# Fitting a minibinder to a CDGSH protein

An arginine reaches out from a strand of the target, a Rhabditida iron-binding zinc finger CDGSH type domain-containing protein, to meet an 80-residue helical minibinder.

Target sequence: MQDKKPLHKYGLQGTHHLLPGTGKVSSTLPTRTVLKKDKIYTWCSCGYSGTQPLCDGSHLHYYIPTKLRPVRFIPDKDMEVWFCNCKQTRTRPFCDGSHREVSAKLKKASEEGENK

Starting binder: GSSPSRRRLIREMKREGKEFLRENGDEDAADRFEEMVEHMDKDNPGSVFVIAADMVEEAVEDEEKVREFIDMMMEMMRRN

That arginine, R72, forms salt bridges with D54 and E58 on binder helix 3. Binder M36 and I51 rest against target I40, while binder F49, A53, I70 and M74 gather around target L60.

Every structure here, and every gain, loss or tie, is computed rather than measured. Each trial makes swaps in the template, the best binder so far.

## Trial 1

What is the net effect of M36Q/G46L/I51A on binding?

Result: A large predicted loss. Binder M36 and I51 both cover target I40 in the template, while G46 has no steady partner. The variant cannot be placed reliably. Lost hydrophobic cover is a plausible cause, but this trial cannot separate the swaps.

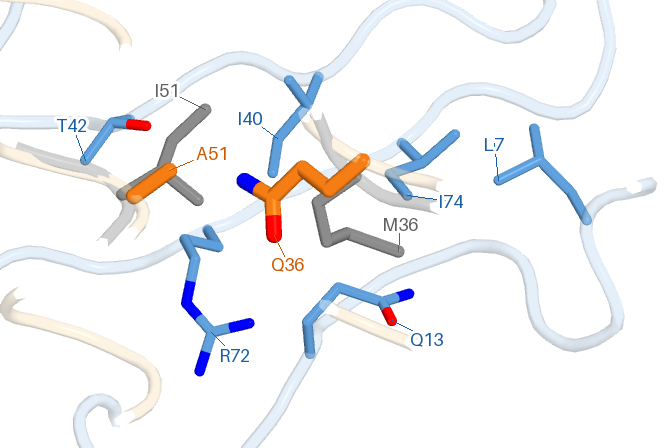
M36Q/I51A overlaid on the template's pose near target I40 and I74, with old side chains gray, new ones orange and target residues blue. Each close-up shows one of several predicted models, with close polar atoms joined by dashes; the discussion ignores those that don't recur across predictions.

## Trial 2

Which way does affinity move with P4Y/M36Q/A52I?

Result: Upward, by prediction, and this becomes the template. On helix 2, Q36 still lies against target I40 and adds hydrogen bonds to target Q13 and R72. An amide may suit this partly polar spot better than methionine. Binder Y4 and I52 make no steady target contact, but could contribute through the fold.

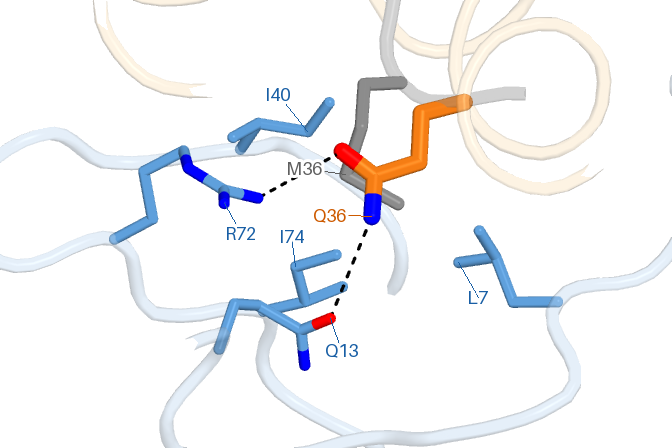
M36Q beside target Q13, I40 and R72.

## Trial 3

Does D41E/D54L/E58R leave binding intact?

Result: No, predicted binding is badly impaired, and no dependable pose emerges. Binder D41 is a loop residue without a steady partner, but D54 and E58 both pair with target R72. Removing both acids and bringing in a positive charge probably turns attraction into repulsion.

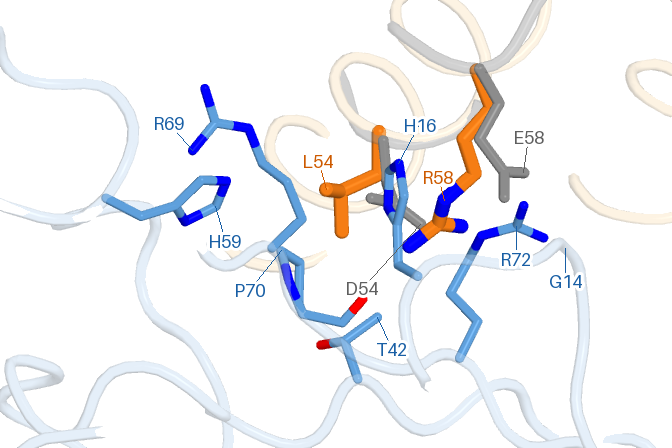
D54L/E58R overlaid on the template's pose near target H16 and R72.

## Trial 4

Does E38D/F49R/E58G reduce affinity?

Result: Yes, modelled affinity falls sharply, leaving the pose uncertain. In the template, E38 touches target K4, F49 covers target L60, and E58 holds target R72 and the T15 backbone. Putting a charge beside leucine could hurt, as could stripping away the E58 side chain.

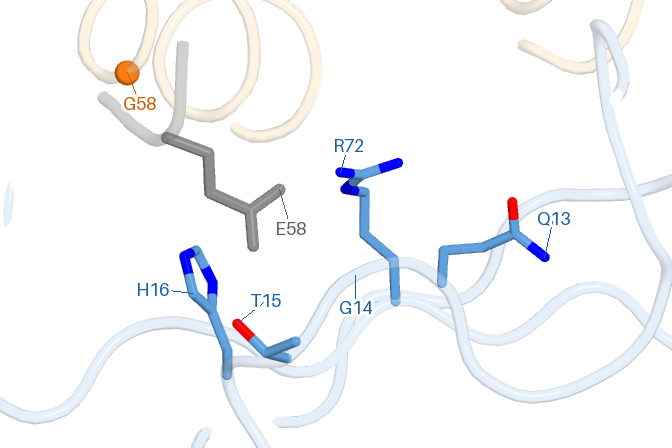
E58G near target T15, H16 and R72.

## Trial 5

Is there reason to worry about S5E/E34L/Q36E?

Result: Yes, binding is predicted to worsen greatly, with no trustworthy placement. Binder S5 has no steady contact and E34 only grazes target K5. Suspicion therefore falls on Q36E, which removes a hydrogen-bond donor beside target Q13, though the swap is not isolated.

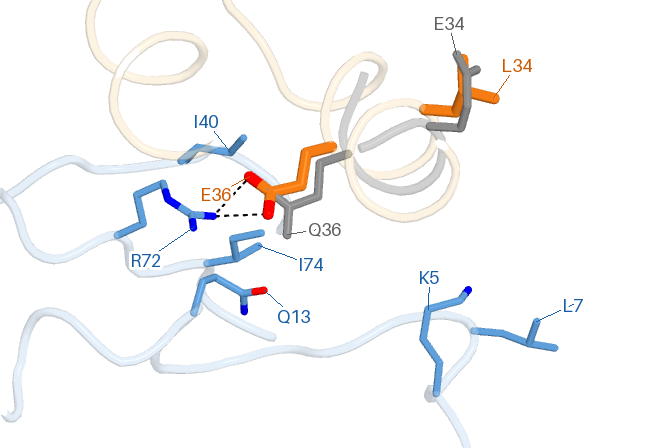
Q36E/E34L near target K5, Q13 and R72.

## Trial 6

What is the net effect of E35Q/V50T/E58I?

Result: A large loss in computed binding, without a reliable pose. Each swap alters a contact: E35 hydrogen-bonds to target H8, V50 nestles against target T42, C55 and D56, and E58 engages target T15 and R72. Burying a threonine hydroxyl may be costly, and isoleucine cannot replace glutamate's polar bonds.

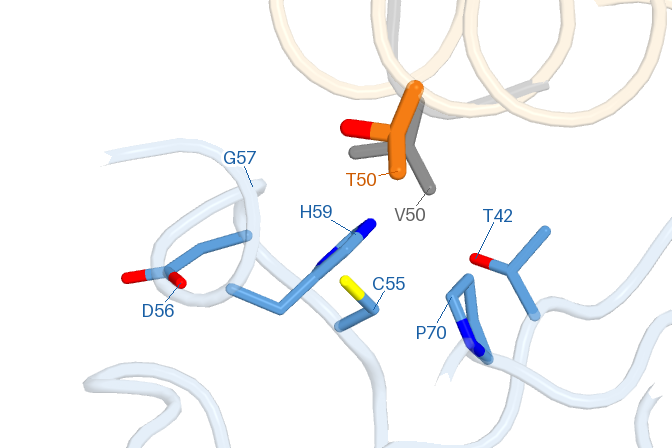
V50T overlaid on the template's pose near target T42, C55 and D56.

## Trial 7

Which way does affinity move with G46L?

Result: Predicted affinity stays about level, so the swap is not kept. Leucine on helix 3 just brushes target D56, where glycine has no steady contact. Meanwhile, binder E38 and H39 lose contacts with target K4, K5 and L7, perhaps offsetting any benefit.

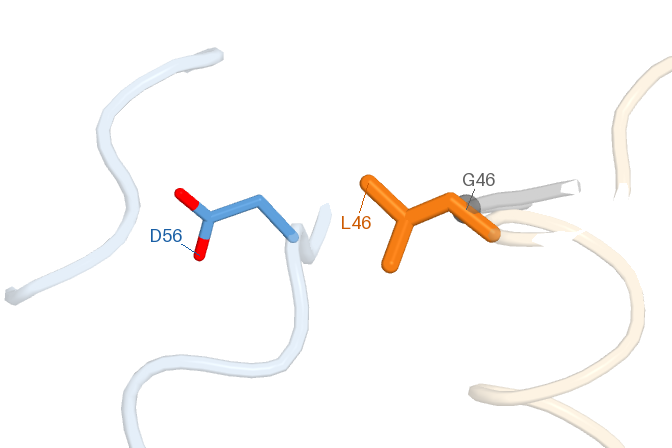
G46L beside target D56.

## Trial 8

Does I51A leave binding intact?

Result: No, it severely impairs predicted binding, and the binder finds no convincing pose. Alanine is probably too short to cover target I40 as isoleucine does. This swap alone could account for the loss in trial 1.

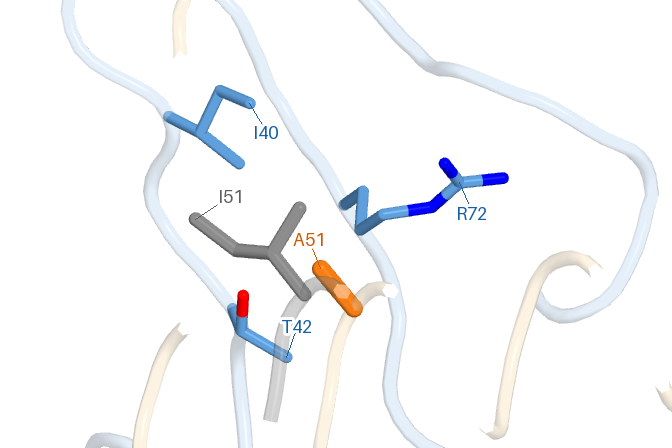
I51A near target I40, T42 and R72.

## Trial 9

Does H39R/M40L/F49L reduce affinity?

Result: Yes, a steep drop is predicted. Binder H39 fits against target L7, D38 and I40 and hydrogen-bonds to the K5 backbone; arginine keeps only D38. Both leucines retain their predecessors' contacts, while helix 3 gains some packing but loses contacts with target T15, R69 and P70. Losing the compact histidine ring may matter most.

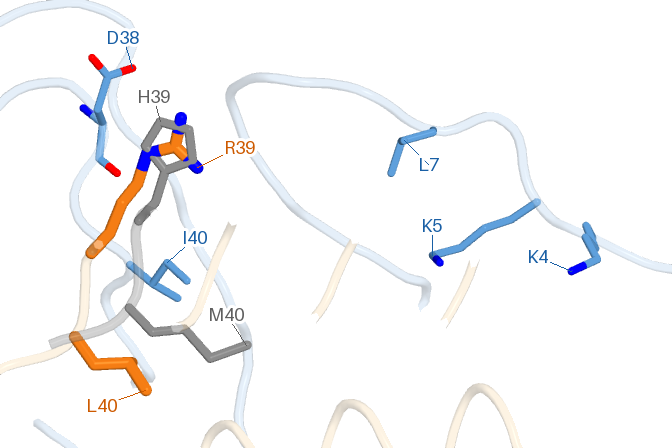
H39R/M40L near target K5, L7, D38 and I40.

## Trial 10

Should I70M be a concern?

Result: Yes, binding is expected to be much weaker. On helix 4, methionine loses isoleucine's contact with target L60, perhaps because a flexible chain stays in place less well. Binder E35 also lets go of target H8, a distant change the local contacts do not explain.

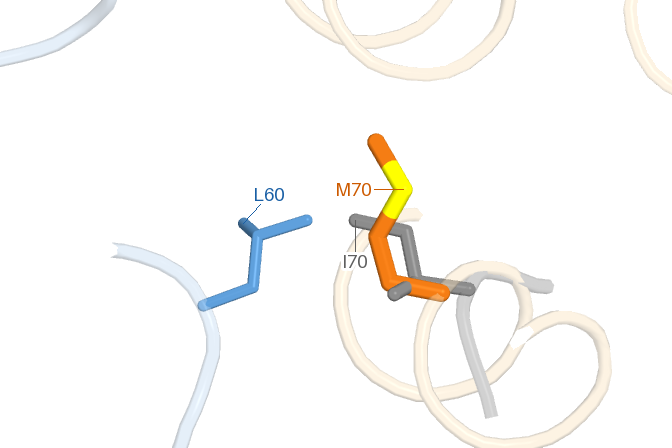
I70M near target L60.

## Trial 11

What is the net effect of D31E/R32E/M73L?

Result: A predicted gain, and all three swaps enter the template. Binder positions 31 and 73 have no steady partner before or after, while E32 now skims target Q13 and R72. Turning a positive charge negative near R72 may help. Still, the contacts explain little, and binder M74 even loses target H61.

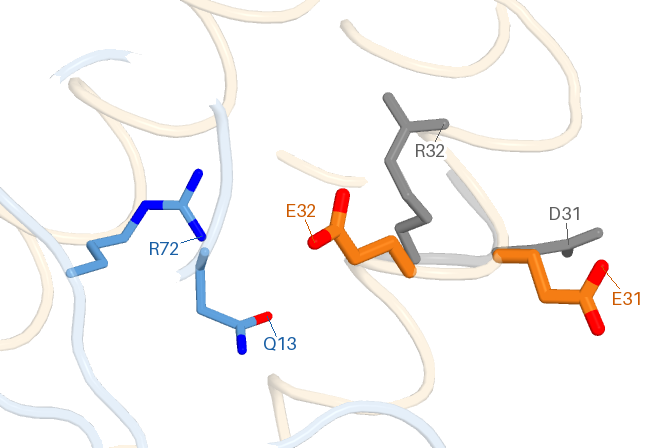
R32E/D31E near target Q13 and R72.

## Trial 12

Which way does affinity move with E38N/M55T/E58T?

Result: Far downward, by prediction. Binder N38 still touches target K4, and T55 and Q36 gain hydrogen bonds to target R72. However, T58 keeps only a bond to target H16, losing G14 and T15, and binder E57 stops packing against target R69. Threonine may be too short to replace either glutamate's reach or methionine's packing against R72.

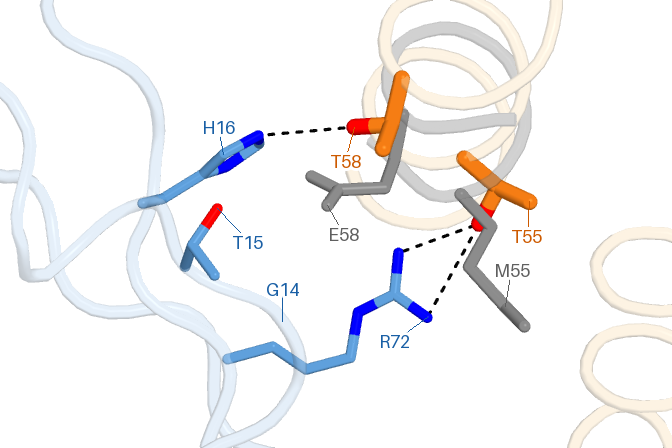
E58T/M55T near target T15, H16 and R72.

## Trial 13

Does G46L leave binding intact in the present template?

Result: Yes, and it improves predicted binding, so it is kept. Leucine now settles against target D56, adding surface that glycine lacks. The same swap is neutral in trial 7, suggesting that the swaps from trial 11 subtly change how it sits.

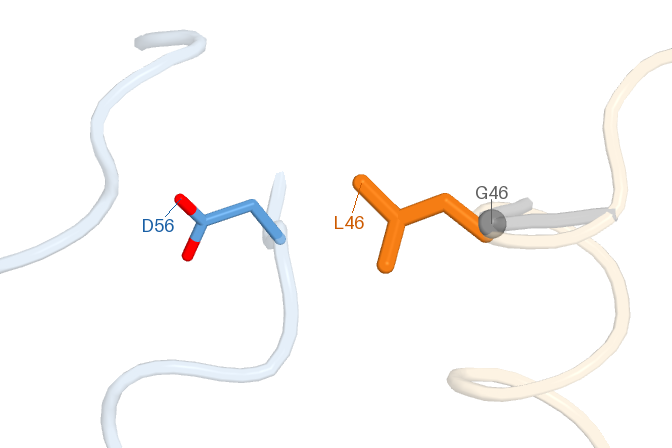
G46L beside target D56.

## Trial 14

Does Q36E/E61S/R79N reduce affinity?

Result: Yes, computed affinity falls greatly. Binder positions 61 and 79 have no steady target contact. E36 forms a salt bridge with target R72 and keeps I40, but loses Q13 and I74. Together with trial 5, this suggests that a neutral amide suits this partly hydrophobic spot better than a charge.

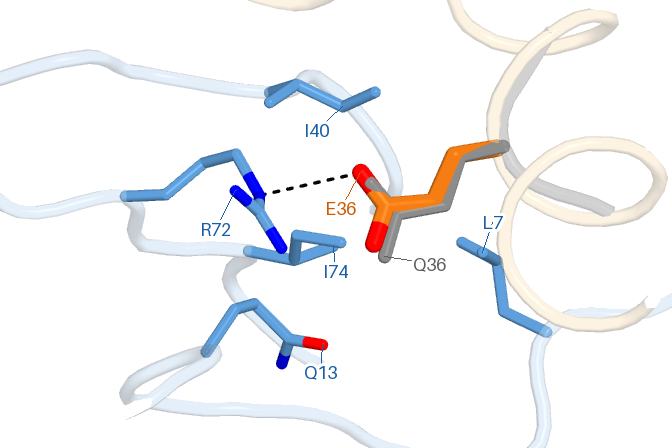
Q36E near target Q13, I40, R72 and I74.

## Trial 15

Is A53L cause for worry?

Result: Yes, binding is predicted to worsen greatly. Leucine presses against target L60, which alanine only grazes, but binder I70 loses L60, and binder D54 and E57 lose packing against target R72 and R69. The extra bulk probably wedges helix 3 out of its fit.

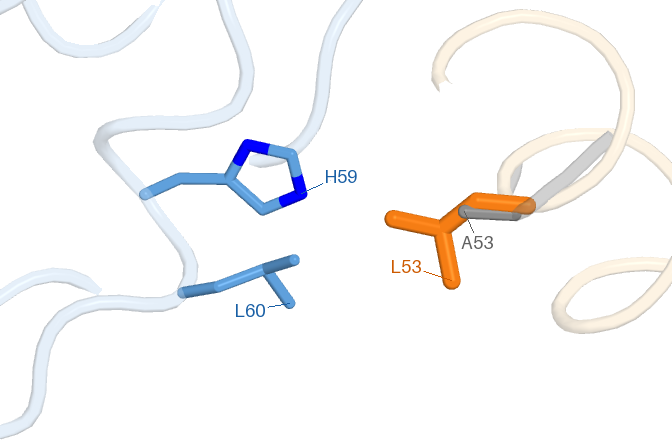
A53L near target H59 and L60.

## Trial 16

What is the net effect of I51W?

Result: A large predicted loss. Tryptophan keeps target I40 and reaches R72, but the binder shifts, separating its E35 from target H8 and its Q36 from target Q13. With alanine also faring poorly, position 51 appears to need a medium-sized side chain.

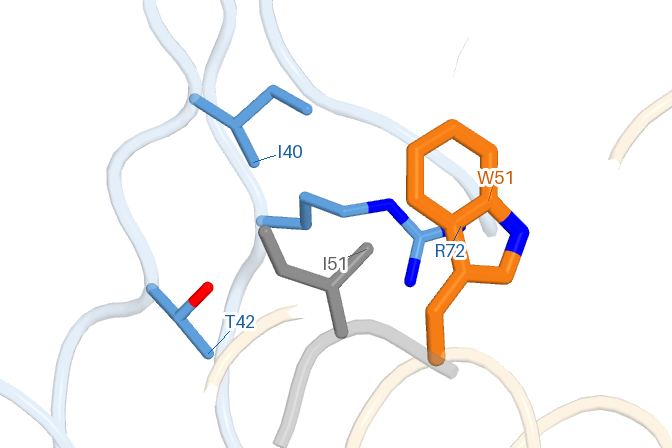
I51W near target I40, T42 and R72.

## What the target wants

The best design comes from trial 13. It carries P4Y/D31E/R32E/M36Q/G46L/A52I/M73L and is predicted to bind far better than the start, with a confidently modelled interface.

Final binder: GSSYSRRRLIREMKREGKEFLRENGDEDAAEEFEEQVEHMDKDNPLSVFVIIADMVEEAVEDEEKVREFIDMLMEMMRRN

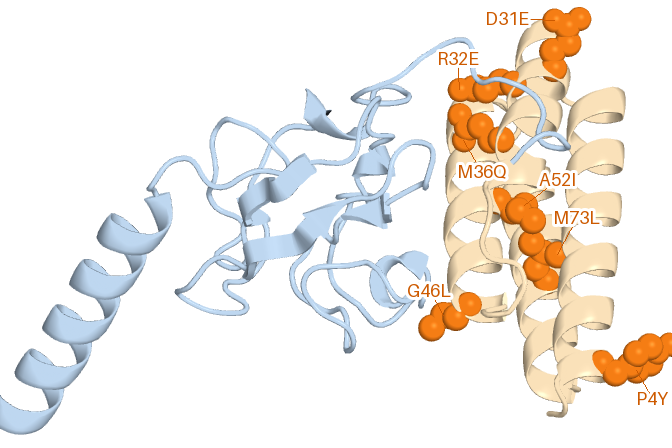
The final complex, with the target pale blue, the binder pale orange and side chains that differ from the start as orange spheres.

The predictions favor acids along binder helix 3: D54 for target R72 and H16, E57 for R69, and E58 for T15 and H16. They also favor closely fitted hydrophobic residues: binder I51 against target I40, V50 against T42 and C55, L46 against D56, and F49, I70 and M74 around L60, with a small alanine at 53. On helix 2, they favor E35 facing target H8, a neutral Q36 linking Q13 and R72, and the H39 ring beside L7.

Single swaps argue against alanine or tryptophan at binder position 51, leucine at 53 and methionine at 70. Combined swaps argue, less directly, against an acid at 36, arginine at 39, and giving up the acids at 54 and 58.